The target, a bacterial DUF4143 domain-containing protein: MLGHPVAGGSWEGFVIESLIAAAPDGSAANFYRTAAGAEIDLVMTMPGGAIWVYEIKRSLSPKLERGFHHACEDLKPARRTVIYAGTEAYPLSQDIMVMSLREAAQILRGAAQS

The starting binder, a nanobody: QVQLQESGGGLVQAGGSLRLSCAASGNLASFNYVGWYRQAPGKEREFVASIVRDIFILYADSVKGRFTISRDNAKNTVYLQMNSLKPEDTAVYYCAVKRVSLSALVTVSSYWGQGTQVTVSS

The site is largely helical. The binder's CDR2 lies against target Phe14, Ser18 and the helix bearing Arg102 and Ala105, while CDR3 reaches across target Glu17 and Ile20 toward Ala29 and Phe31. Numbering is sequential along each chain and follows no antibody scheme. All structures and binding effects described here are computed, not measured. Each trial is compared with its parent, the best design so far.

## Trial 1: L58P

With L58P in CDR2, predicted affinity is much lower. Leu58 rests against target Ala105 and Gln106, whereas the variant cannot be placed reliably. Proline removes the leucine side chain and restricts the backbone, and either change may be responsible.

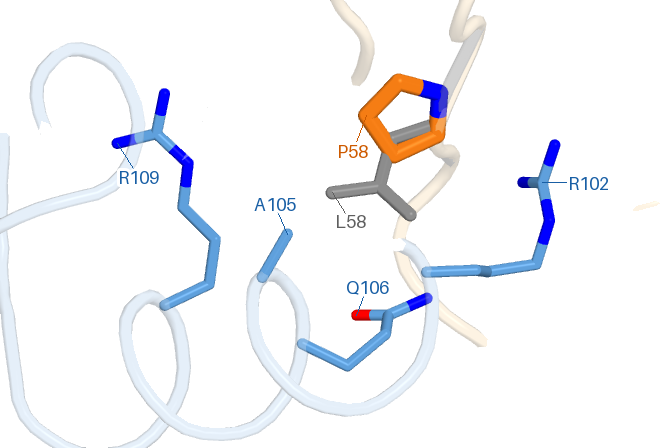
L58P laid onto the parent's pose, with the old side chain gray, the new one orange, and target Arg102, Ala105, Gln106 and Arg109 blue. The close-ups each come from a single predicted structure, whose polar contacts are dashed; some don't hold up in repeat predictions, and the text doesn't count them.

## Trial 2: V52L/I55V

The CDR2 pair V52L/I55V weakens the modelled interaction. In the parent, Val52 meets target Ser18 and Ile55 meets target Phe14. The variant's binding geometry is uncertain, so its contacts cannot show which substitution matters.

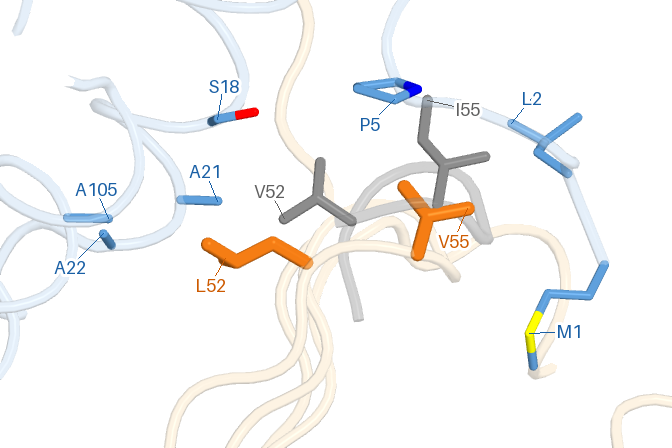
V52L/I55V, with target residues including Ser18, Ala21 and Ala22.

## Trial 3: V52L

V52L alone lowers predicted affinity. The longer side chain keeps target Ser18 and adds Glu17 and Ala21. Although other binder residues also gain contacts, Leu102 and Val106 lose target Phe31, and Val106 loses target Ala29. Extra bulk here may disturb the seating of CDR3.

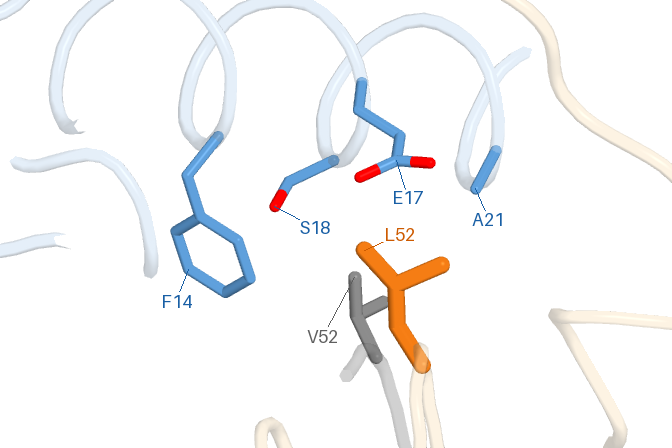
V52L beside target Phe14, Glu17, Ser18 and Ala21.

## Trial 4: S103T

S103T in CDR3 leaves computed binding about the same. Serine and threonine both merely graze target Phe31, so the added methyl group has little to engage. The starting design remains the parent.

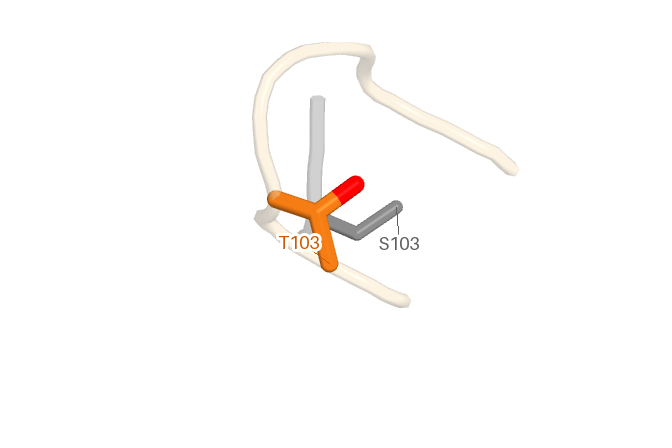
S103T, with no target residue close enough to draw.

## Trial 5: V106Y

With V106Y in CDR3, the modelled interaction gets stronger. Valine contacts only target Ala29 and Phe31. Tyrosine keeps both, extends to His4, Ile16, Ile20, Asn30 and Leu42, and forms hydrogen bonds with His4 and the backbone of Asp41.

The ring appears to fill a largely hydrophobic recess while its hydroxyl finds polar partners, outweighing the lost contact between binder Leu102 and target Phe31. This variant becomes the parent.

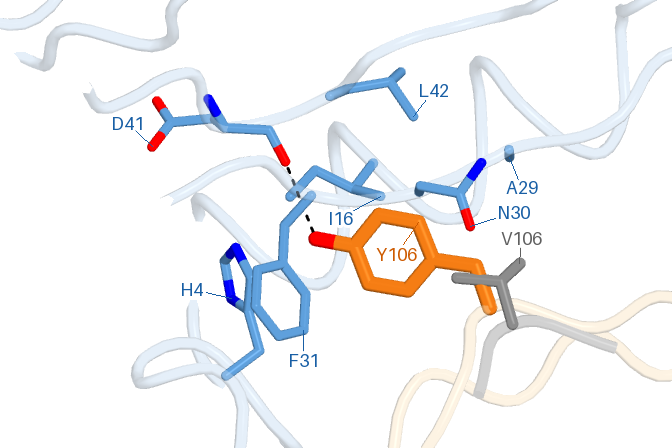
V106Y among target His4, Ile16, Ala29, Asn30, Phe31, Asp41 and Leu42.

## Trial 6: I57T

After I57T in CDR2, predicted affinity is essentially unchanged. The binder shifts, but residue 57 keeps its hydrogen bond to target Arg102. That bond uses the binder's backbone, which threonine supplies as well as isoleucine does. The parent is retained.

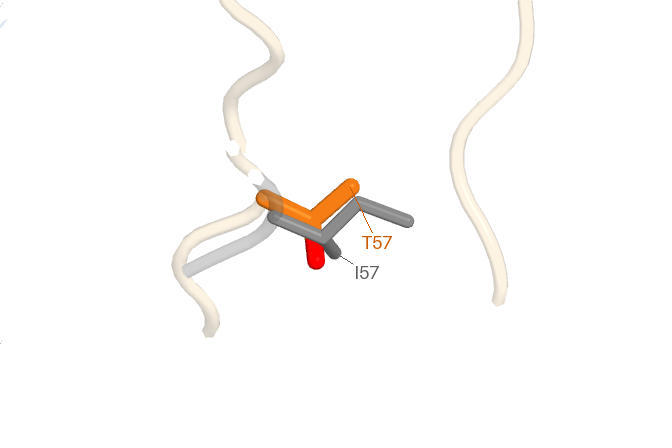
I57T, with no target residue near enough to show.

## Trial 7: I57L

I57L makes no appreciable difference to computed binding and is not kept. The backbone bond to target Arg102 again persists, suggesting that this side chain contributes little to recognition.

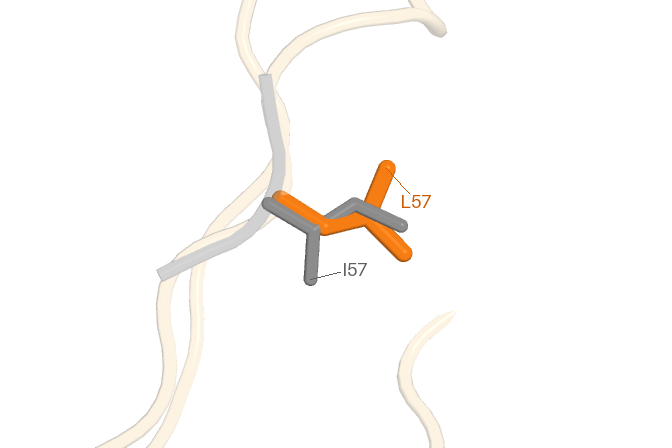
I57L, with no target residue within drawing range.

## Trial 8: I55F/I57T

Together, I55F/I57T are expected to enhance affinity, and both pass into the parent. Phe55 lies against target Phe14, as isoleucine did, and Thr57 keeps the bond to target Arg102, while binder Phe56 loses contact with target Ala105. Since I57T alone is neutral, the gain probably comes from Phe55, whose ring may match the target's aromatic ring better. I55F is not tried without Thr57, however.

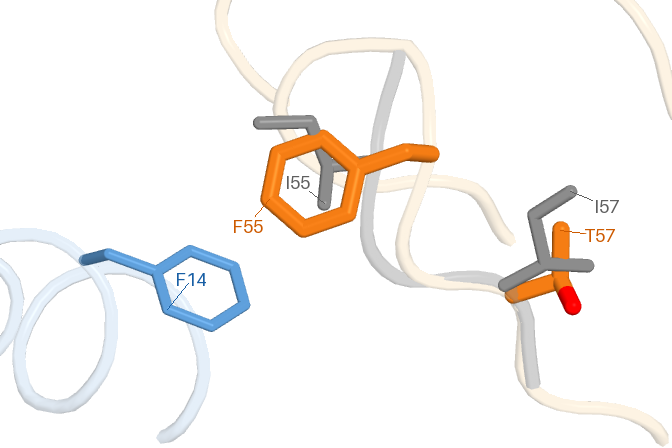
I55F/I57T with target Phe14.

## Trial 9: V108G

On substitution V108G in CDR3, the modelled interface deteriorates sharply, and no dependable binding geometry emerges. Val108 only brushes target Ile20, so direct contact hardly explains the loss. Valine may instead support the loop's shape, which a flexible glycine could loosen.

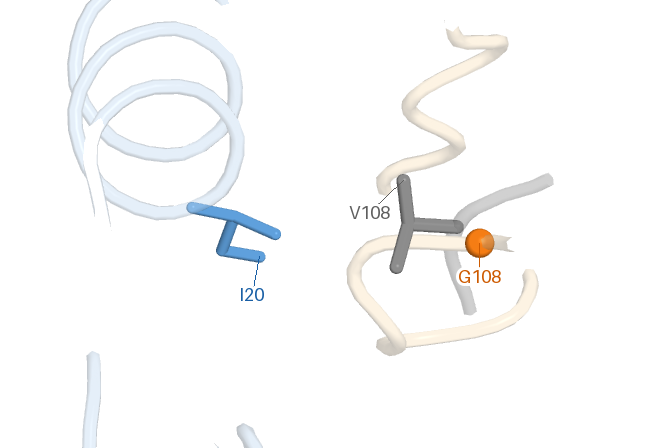
V108G laid onto the parent's pose, near target Ile20.

## Trial 10: Y106Q

With Y106Q, computed binding goes down. Tyrosine's broad packing and its bond to target Asp41 give way to a backbone-to-backbone hydrogen bond with target Ala29. The binder shifts, and its Val52 leaves target Phe14 and Ser18. New contacts, including a salt bridge from binder Lys98 to target Asp25, apparently cannot make up for the ring.

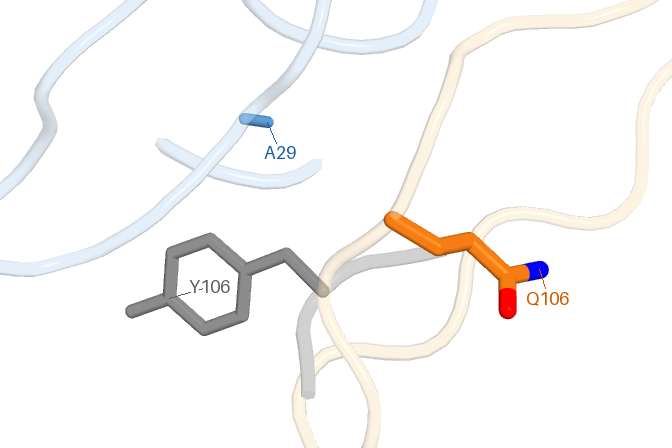
Y106Q near target Ala29, with the parent laid onto the new pose.

## Trial 11: A104L/Y106V

The combination A104L/Y106V is expected to reduce affinity. Ala104 scarcely reaches target Phe31, and Leu104 finds no stable partner. Val106 retreats to target Ala29 and Phe31, while binder Leu102 regains Phe31. Trial 5 suggests that losing tyrosine is enough to explain the decline, and the separate effect of A104L is unknown.

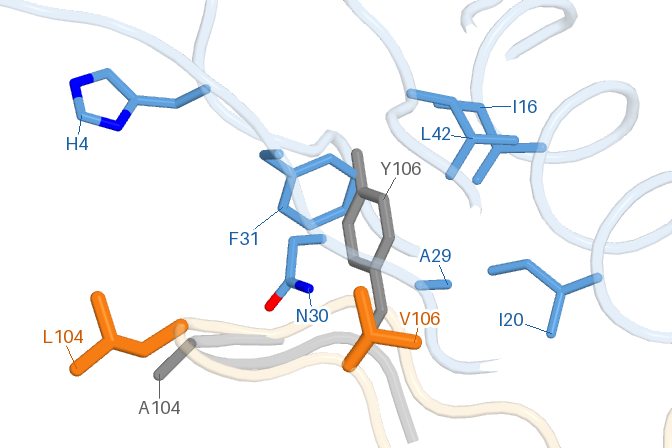
A104L/Y106V, with target residues including Ile16, Ile20, Ala29 and Phe31.

## Trial 12: Y106H

Y106H makes the modelled interaction weaker. Histidine retains target Ile20, Ala29 and Asn30 and adds a backbone bond to Ala29, but loses Ile16, Phe31, Leu42 and the bond to Asp41. Binder Tyr33 also loses its hydrogen bond to target Arg109. A smaller, more polar ring seems unable to span the recess.

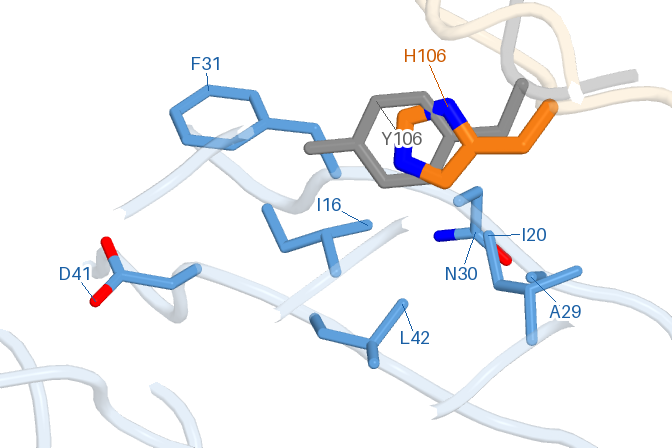
Y106H among target Ile16, Ile20, Ala29, Asn30, Phe31, Asp41 and Leu42.

## Trial 13: V52I

For V52I, predicted affinity is far lower. Both side chains touch target Phe14 and Ser18, so the contacts leave the drop unexplained. Taken with V52L, the result suggests that there is little room for anything larger than valine.

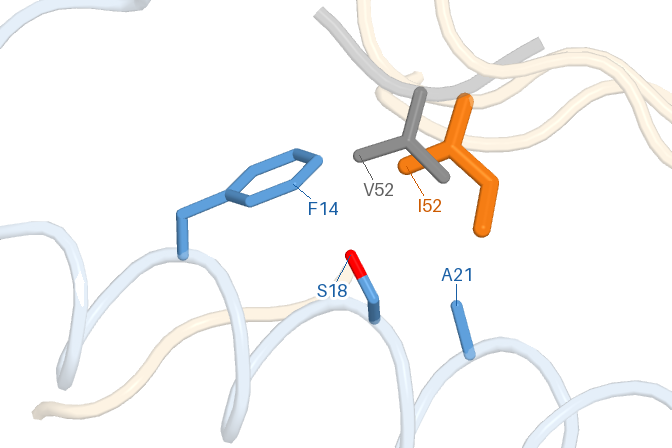
V52I beside target Phe14, Ser18 and Ala21.

## Trial 14: Y106K

Y106K sends computed binding steeply down. Of tyrosine's partners, lysine keeps only target Ala29. A flexible, charged chain probably suits this mostly nonpolar surface poorly, since it offers no flat face and is costly to remove from water.

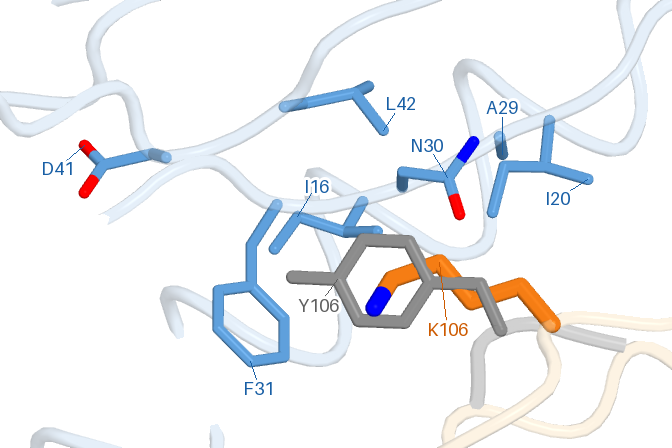
Y106K, with target residues including Ile16, Ala29, Phe31 and Asp41.

## Trial 15: L102W

With L102W in CDR3, the modelled interaction becomes much weaker. Leucine fits against target Gly13, Ile16 and Glu17, whereas tryptophan holds no consistent contact. The shallow patch around the helical glycine may accommodate leucine but not a bulky indole. A new contact between binder Asn32 and target Glu17 does not compensate.

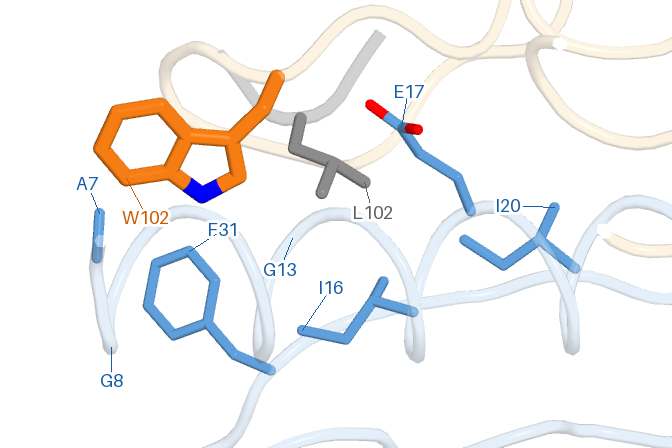
L102W, with target residues including Gly13, Ile16 and Glu17.

## Trial 16: V100I

V100I in CDR3 improves the modelled interface and is kept. Isoleucine preserves valine's contacts with target Glu17 and Ile20 and also reaches Ala21. This added nonpolar coverage appears to outweigh losses elsewhere: binder Tyr37 no longer bonds to target Arg109, and binder Leu58 and Lys98 no longer rest on target Gln106 and Ala21, respectively.

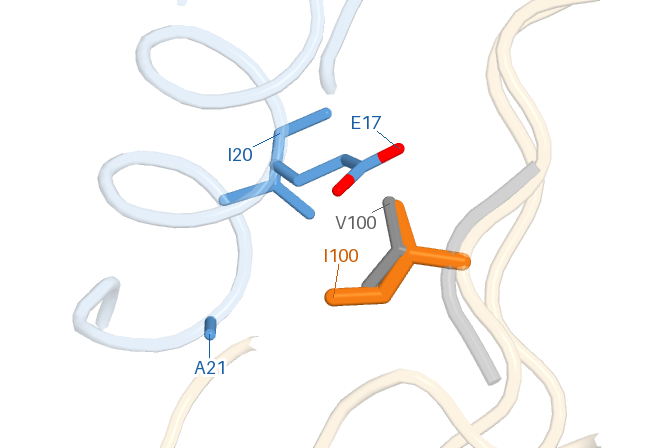
V100I against target Glu17, Ile20 and Ala21.

## The final design

The best design carries I55F/I57T/V100I/V106Y, and its predicted affinity is far higher than that of the starting nanobody. Its interface is modelled with confidence.

Final sequence: QVQLQESGGGLVQAGGSLRLSCAASGNLASFNYVGWYRQAPGKEREFVASIVRDFFTLYADSVKGRFTISRDNAKNTVYLQMNSLKPEDTAVYYCAVKRISLSALYTVSSYWGQGTQVTVSS

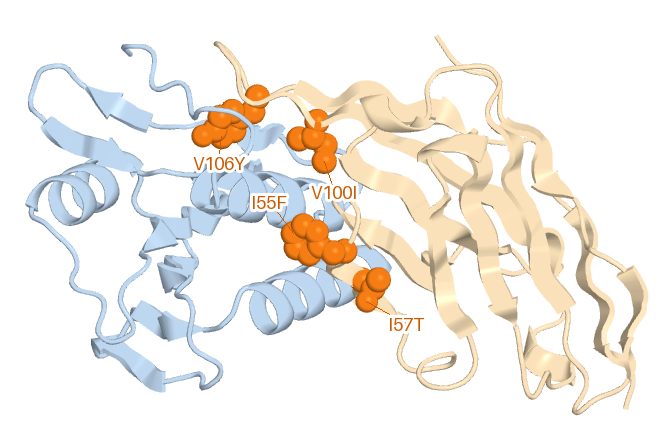
The final complex, with the target pale blue, the binder pale orange and the side chains that differ from the start as orange spheres.

## What the target wants

The predictions favor nonpolar side chains matched in size to each part of the site. In CDR3, tyrosine is preferred at 106, where it spans the recess lined by target Ile16, Ile20, Phe31 and Leu42 and bonds to the Asp41 backbone. Binder Ile100 and Leu102 cover the neighboring helix.

In CDR2, the favored arrangement places a compact Val52 and aromatic Phe55 and Phe56 around target Phe14, with Leu58 against target Ala105. Position 57 acts through its backbone and tolerates isoleucine, leucine or threonine. The salt bridge from binder Arg53 to target Glu17 and the contacts of binder Tyr33 and Phe47 with target Arg109 remain in the final model, though no substitution tests them.

The predictions disfavor added bulk at binder positions 52 and 102, proline at 58, glycine at 108, and replacement of Tyr106 by valine, glutamine, histidine or lysine.